Engineer: The target is the sulfurtransferase TusA from Pseudovibrio: MEDTNILDLRGLNCPLPVMKTRKHLKRMAKGEQLVVKATDPMSAIDIPHMCQQDGHVLIENKMVGDVRQFKIEC

The starting nanobody, numbered sequentially along its chain, is: EVQLVESGGGLVQPGGSLTLSCAASGFDFSKSILAWYRQAPGKKRELVAGVEADGITLYMDSVKGRFTISRDNAKNSVYLQMNSLRAEDTAVYYCAAADLLRRKGAYWGQGTLVTVSS

Here is the predicted structure of the unmutated complex.
């Protein structure tokens, strides 16, 4: 079964995408992965910054159409 | 090579004003989102203000009405006008940028110190 967590934050504006991502990651076990979808341009700075600050590994940061998609390992 | 160079930091009295500048090179500035962050002693680095490529601005509640972010695409520069400064604004201020092309993470400057003290 697919175990990938997906957090859909499209349409939300700063600071909501980074706040919700940080909150969700705090509930996850170390080594688990989260996919985040966002359309807010600020997420290109604040989500990577949050990962570095909180000790999460940013595995992927790419554009899929107009949506920025992150893969984060807790 | 990407460079972000902050300037304009210094010592200022409470209630005073200061303008920070960040000169950028090595990426497509006009298509980038730009932001100012700050890190006070013993605290985590936090967002202060941001400006999108189309000029839309955002501010954290702690600085709304006192700080103004702006960008000048002709000079590849982003500015932070800081008014009504308080001791709590004392921090190292960092310029940050994200090229909206496919890049992992953001670019950061080295920081400029702002001290608000009597």
């Amino acid at each position: 079964m697919e175990d990938t967590n997906i957090l859909d934050l499209r349409g939300l504006n700063c600071p909501l995408p980074v706040m919700k991502t940080r909150k969700h990651l705090k509930r996850m076990a170390k080594g688990e992965q989260l996919v985040v979808k966002a359309t807010d341009p600020m997420s290109a700075i604040d989500i990577p910054h949050m990962c570095q600050q909180d000790g999460h590994v940013l595995i992927e940061n790419k554009m899929v159409g107009d949506v920025r998609q992150f893969k984060i390992e807790c | 090579e990407v460079q972000l160079v902050e300037s304009g930091g210094g010592l200022v009295q409470p209630g005073g004003s200061l303008t920070l500048s960040c000169a950028a090179s090595g990426f497509d500035f006009s298509k980038s989102i730009l932001a100012w962050y700050r890190q006070a002693p013993g605290k985590k680095r936090e967002l202060v203000a941001g400006v999108e490529a189309d000029g839309i601005t955002l501010y954290m509640d702690s600085v709304k009405g006192r700080f103004t972010i702006s960008r000048d695409n002709a000079k590849n520069s982003v500015y932070l006008q800081m008014n009504s400064l308080r001791a709590e604004d004392t921090a190292v201020y960092y310029c940050a940028a994200a090229d909206l092309l496919r890049r992992k993470g953001a670019y950061w400057g080295q920081g400029t110190l702002v001290t608000v003290s009597s």

Analyst: The structures here are computed rather than measured, so every effect on binding is a prediction.

Engineer: What happens with I to L at position 33 in CDR1, together with R to G at position 103 in CDR3?

Analyst: Predicted affinity falls, and the starting design remains the incumbent. Binder I33 rests against target P41, M42 and I45, a hydrophobic patch on a helix, while R103 only grazes target N61 and R68. The variant cannot be placed reliably on the target. Leucine's different branching may fit the patch poorly, or glycine may loosen CDR3, but the pair doesn't separate these possibilities.

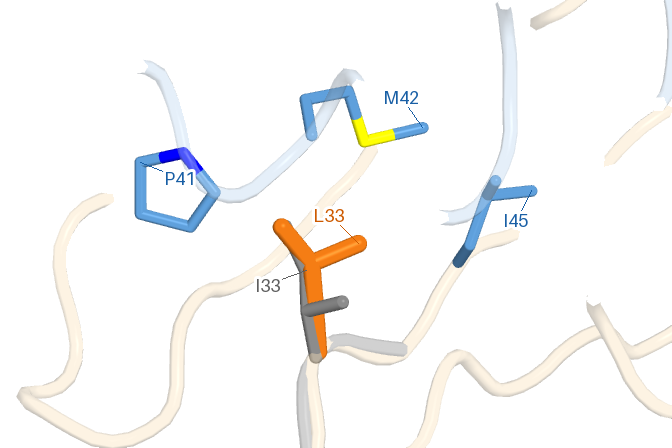
I to L at position 33, laid onto the earlier pose, with the old side chain gray, the new one orange and target P41, M42 and I45 blue. Here and below, any dashes link polar atoms that lie close in one sampled model; some don't hold up in repeat predictions, and the text doesn't count them.

Engineer: How about K to N at position 104 and G to I at position 105, both in CDR3?

Analyst: That is a predicted loss, so neither is kept. Binder K104 lightly brushes target L58, I59 and N61, and G105 does the same at target P48 and L58. No dependable binding arrangement emerges for the variant. A branched side chain in place of glycine could crowd or reshape the loop, though such faint contacts don't establish a cause.

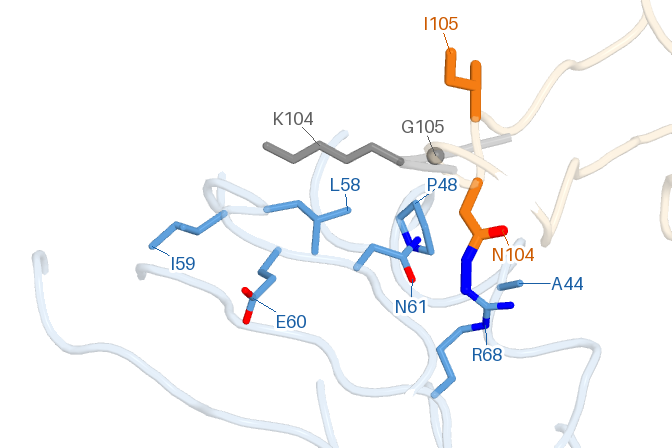
K to N at position 104 and G to I at position 105, with target residues including P48, L58, I59 and N61.

Engineer: And I to V at position 33?

Analyst: A predicted gain, and this variant becomes the incumbent. V33 stays against target M42 and I45 but gives up P41 in this model, while binder R102 picks up a contact with target K62. Valine keeps isoleucine's branching near the backbone with one carbon fewer, which may let the nanobody settle more comfortably on the helix.

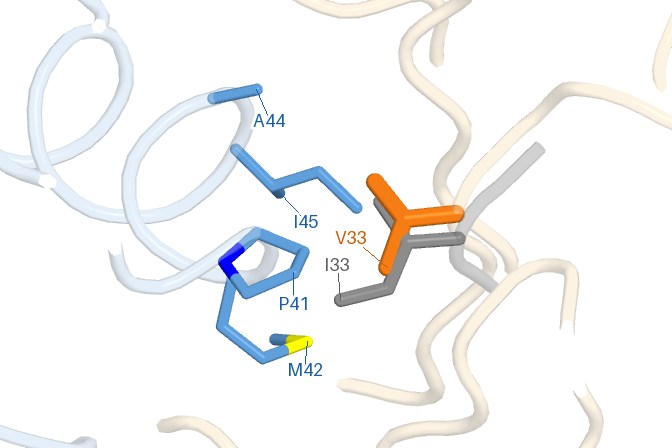
I to V at position 33, with target P41, M42, A44 and I45.

Engineer: What does E to Y at position 52 in CDR2 do?

Analyst: It lowers predicted affinity, so E52 stays. The glutamate lies against target P41, close to the like charge of target D40. Tyrosine removes that repulsion, but the nanobody docks differently, with Y52 against target I45 and H49 and hydrogen bonded to the I45 backbone. Those new contacts apparently don't make up for leaving the earlier arrangement.

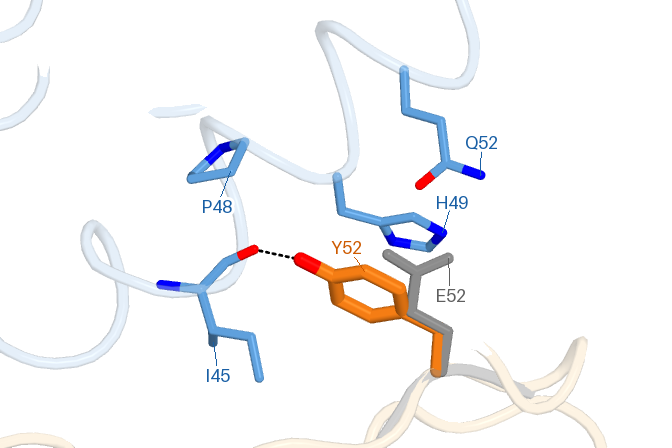
E to Y at position 52, with the old binder laid onto the new pose beside target I45, P48, H49 and Q52.

Engineer: What about A to F at position 97 with R to Y at position 102, in CDR3?

Analyst: The pair gives a predicted loss and is dropped. Position 97 hardly reaches target I45 with either side chain, so the ring adds little. Y102 gives up the arginine's contact with target K62 and only skims N61 and R68. Binder L100 gains a backbone hydrogen bond to target R68, while R103 loses one to target N61. The loop seems to adjust without finding a place for either ring on the target.

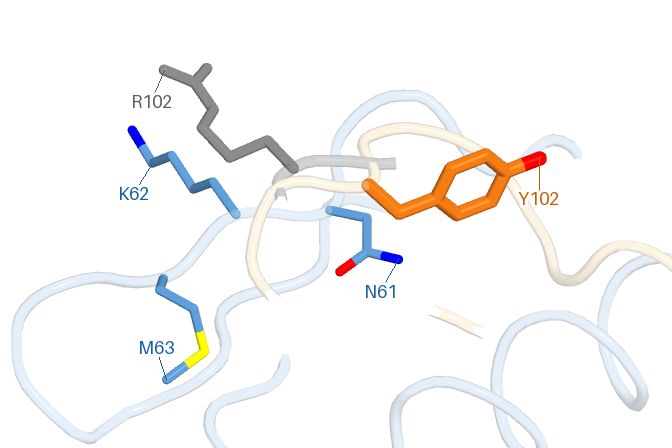
R to Y at position 102, with target N61, K62 and M63.

Engineer: Take G to M at position 50 in CDR2 and A to E at position 96 in CDR3.

Analyst: Predicted affinity falls sharply, and the incumbent stands. Binder G50 just reaches target M42, and A96 just reaches target I45. The variant has no trustworthy pose. Both sites may lack room for longer side chains, and glutamate would bring a charge near a hydrophobic surface, but either substitution could be responsible.

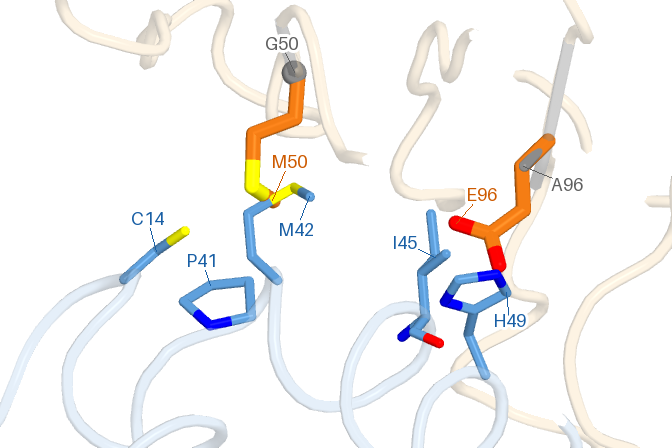
G to M at position 50 and A to E at position 96, laid onto the earlier pose, with target residues including M42 and I45.

Engineer: How does R to D at position 103 fare?

Analyst: Predicted affinity rises, and D103 joins V33 in the incumbent. The arginine's backbone hydrogen bond to target N61 fades to a light touch, and binder R102 leaves target K62, while binder L100 gains a backbone hydrogen bond to target R68. Reversing a charge amid binder R102, R103 and K104 may reduce repulsion within the loop or near target R68. The contacts alone don't settle it.

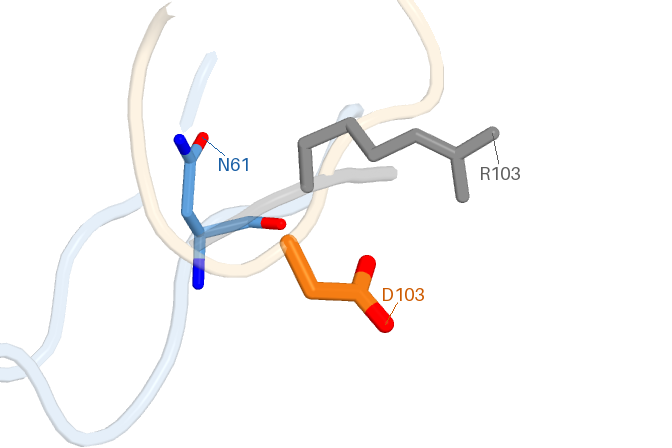
R to D at position 103, with target N61.

Engineer: What comes of L to H at position 58 in CDR2, plus L to V at position 100 in CDR3?

Analyst: They bring a predicted gain, and both carry forward. Binder H58 lies against target C14 and M42, as the leucine does. V100 keeps the backbone hydrogen bond to target R68 and adds contact with target P41. Extra nonpolar packing on the proline ring is a plausible reason, although the histidine's share can't be separated out.

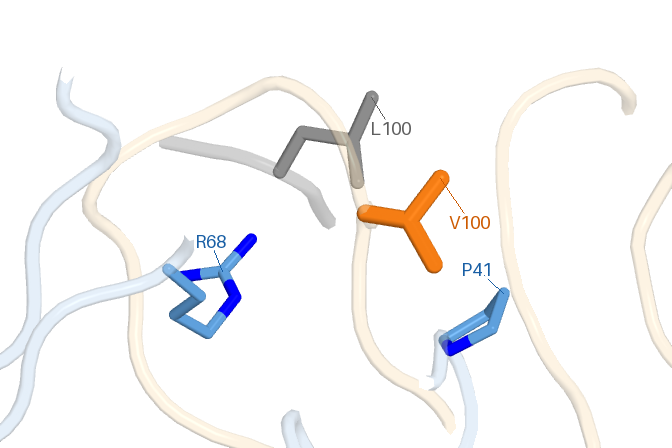
L to V at position 100, with target P41 and R68.

Engineer: And R to T at position 102 with A to P at position 106, both in CDR3?

Analyst: Predicted affinity rises, making this the incumbent. T102 keeps the backbone hydrogen bond to target R68 that R102 has by this stage. Where A106 meets only target I45, P106 also covers P48. Proline may extend the hydrophobic contact and stiffen the loop, and threonine removes a positive charge near a target arginine. Either or both could help.

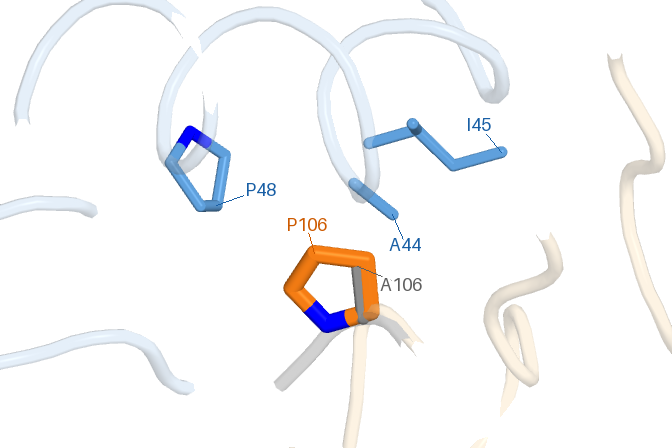
A to P at position 106, with target A44, I45 and P48.

Engineer: What about S to N at position 32 in CDR1, combined with E to Y at position 52?

Analyst: The predicted loss is large, and neither is kept. Position 32 makes no lasting target contact before or after. Y52 now hydrogen bonds to target D40 and lies against D40, P41 and M42, but binder H58 loses its contact with M42. Trading repulsion for a hydrogen bond looks attractive locally, yet the bulky ring may disturb neighboring packing. The asparagine may contribute too.

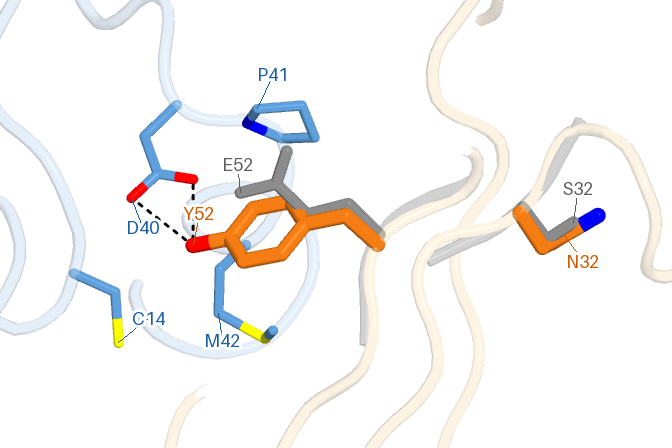
E to Y at position 52 and S to N at position 32, with target C14, D40, P41 and M42.

Engineer: How do V to L at position 33 and G to L at position 50 turn out?

Analyst: Predicted affinity drops steeply, leaving the incumbent in place. There, V33 contacts target P41, M42 and I45, and G50 sits at the edge of M42. With the leucines, no reliable complex is predicted. Both add bulk facing the same patch, so crowding is a reasonable inference.

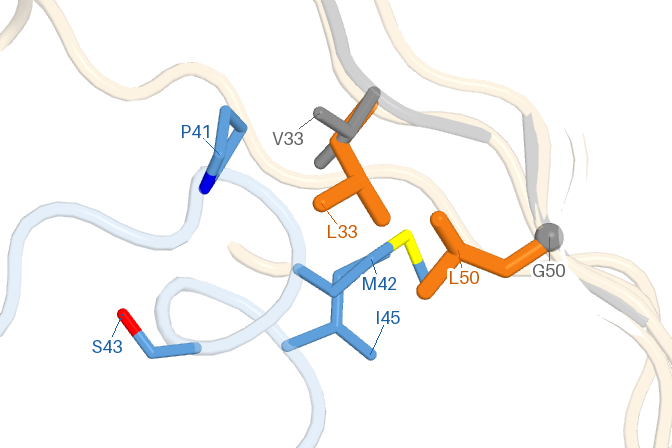
V to L at position 33 and G to L at position 50, laid onto the earlier pose, with target P41, M42, S43 and I45.

Engineer: What does L to Y at position 101 in CDR3 give?

Analyst: Essentially no change in predicted affinity, so L101 stays. Either side chain only brushes target M63 and R68, which suggests a peripheral position where a ring finds little to engage.

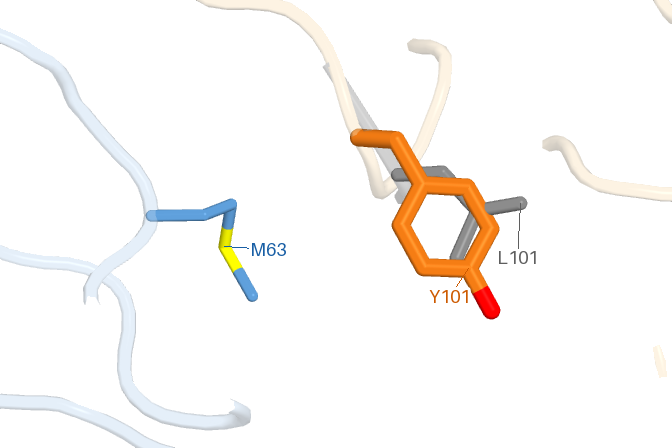
L to Y at position 101, with target M63.

Engineer: And S to N at position 32 on its own?

Analyst: That is a predicted loss, so serine is retained. Neither residue holds a steady contact with the target, so the contacts don't explain it, though an effect on CDR1 shape is possible. The loss is smaller than when Y52 accompanies it, suggesting that both substitutions hurt in that pair.

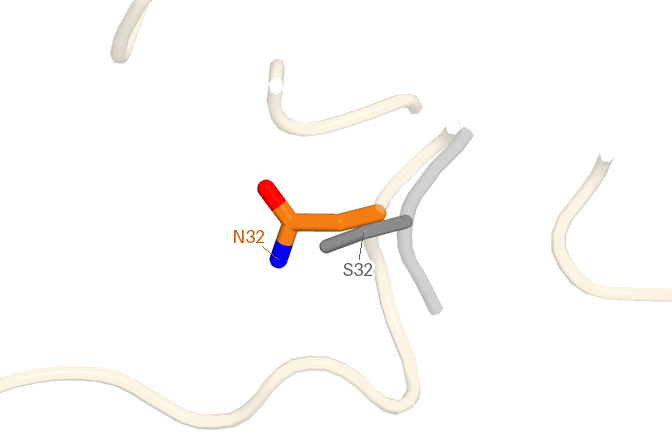
S to N at position 32, with no target residue close enough to draw.

Engineer: What if L to Y at position 101 comes with K to L at position 104?

Analyst: Predicted affinity holds about level, and the incumbent is unchanged. Y101 again skims target M63 and R68, and position 104 has no persistent target contact as lysine or leucine. The added hydrophobic surface seems to have no partner.

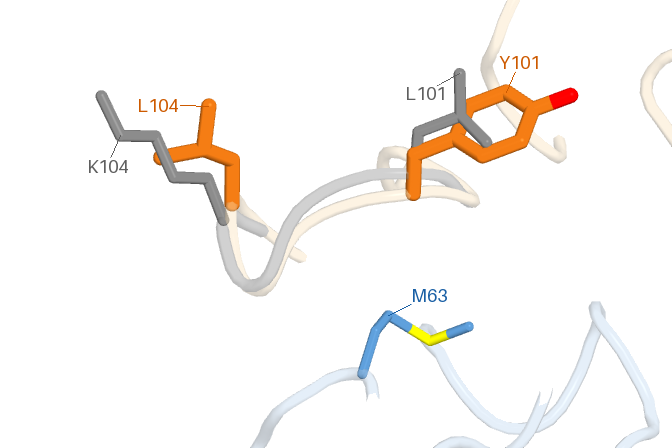
L to Y at position 101 and K to L at position 104, with target M63.

Engineer: How about D to S at position 99 in CDR3?

Analyst: The predicted effect is roughly neutral, and D99 stays. Serine preserves this position's backbone hydrogen bond to target R68, although binder V100 loses its own. The negative charge at 99 therefore appears dispensable, even beside an arginine.

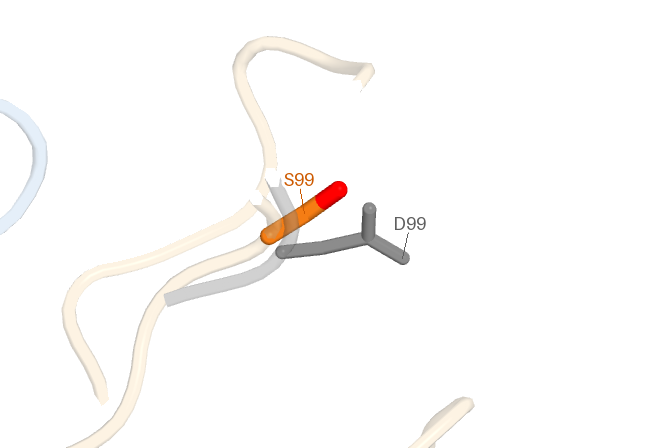
D to S at position 99, with no target residue near enough to show.

Engineer: And T to A at position 102?

Analyst: There is no clear predicted gain or loss, so T102 remains. Alanine loses the backbone hydrogen bond to target R68 and keeps only a glancing contact. That bond seems not to be essential, perhaps because neighboring CDR3 residues also hold R68.

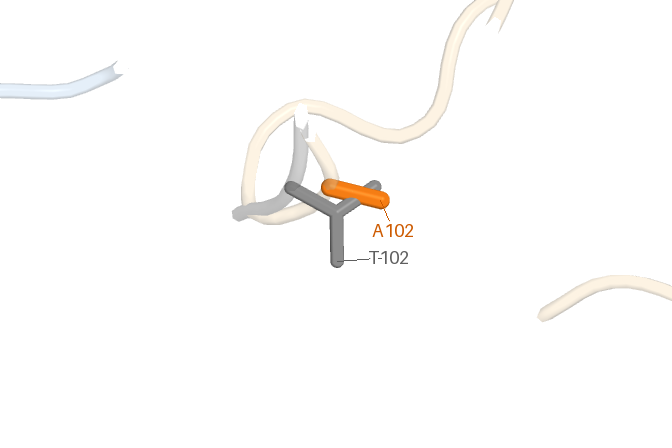
T to A at position 102, with no target residue within drawing range.

Engineer: What happens with V to G at position 33?

Analyst: A large predicted loss, and valine stays. Glycine removes the side chain that meets target P41, M42 and I45, and the variant finds no convincing placement. It probably leaves a gap at the hydrophobic center and may make CDR1 more flexible.

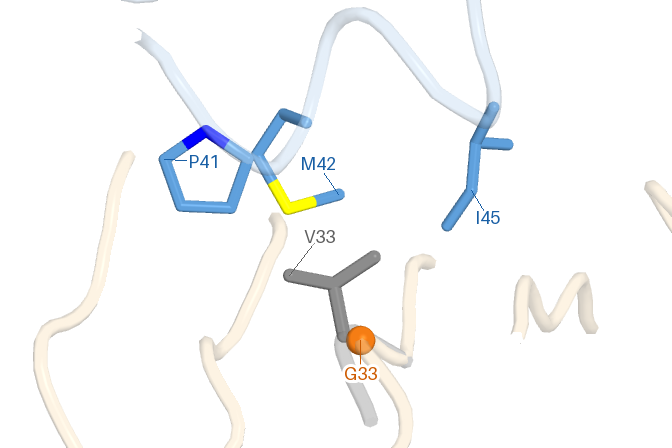
V to G at position 33, laid onto the earlier pose, with target P41, M42 and I45.

Engineer: Which design is best overall?

Analyst: The incumbent, carrying V33, H58, V100, T102, D103 and P106. It shows a large predicted gain over the start, with a confidently modeled interface. Its sequence is: EVQLVESGGGLVQPGGSLTLSCAASGFDFSKSVLAWYRQAPGKKRELVAGVEADGITHYMDSVKGRFTISRDNAKNSVYLQMNSLRAEDTAVYYCAAADVLTDKGPYWGQGTLVTVSS

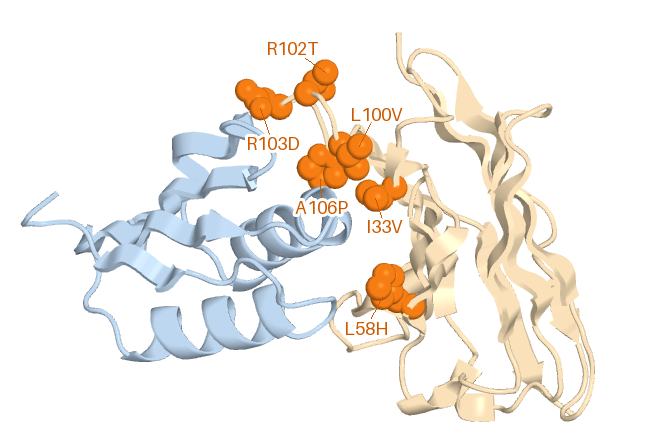
The whole final complex, with the target pale blue, the binder pale orange and the side chains that differ from the start as orange spheres.

Engineer: So what does this target want from a binder?

Analyst: The predictions favor compact nonpolar side chains around target P41, M42, A44, I45 and P48, supplied by binder V33, A96, A98, V100 and P106. Size matters at position 33, where valine beats isoleucine, glycine fares far worse, and leucine appears only in losing pairs. Binder L47 and H58 also cover target M42.

The framework contributes contacts that no variant tests. Aromatic Y37 and W108 lie against target I45 and H49, R45 hydrogen bonds to target H49 and Q53, and K44 forms a salt bridge with target D54.

In CDR3, the predictions favor aspartate over arginine at 103, beside target N61. Positions 99, 100 and 102 hold target R68 through backbone hydrogen bonds, with some side-chain freedom at 99 and 102, as at the peripheral 101 and 104. They favor avoiding tyrosine at 52, despite the glutamate's closeness to target D40, and asparagine at 32. They also favor keeping 50, 96, 97 and 105 small, although that evidence comes only from paired substitutions.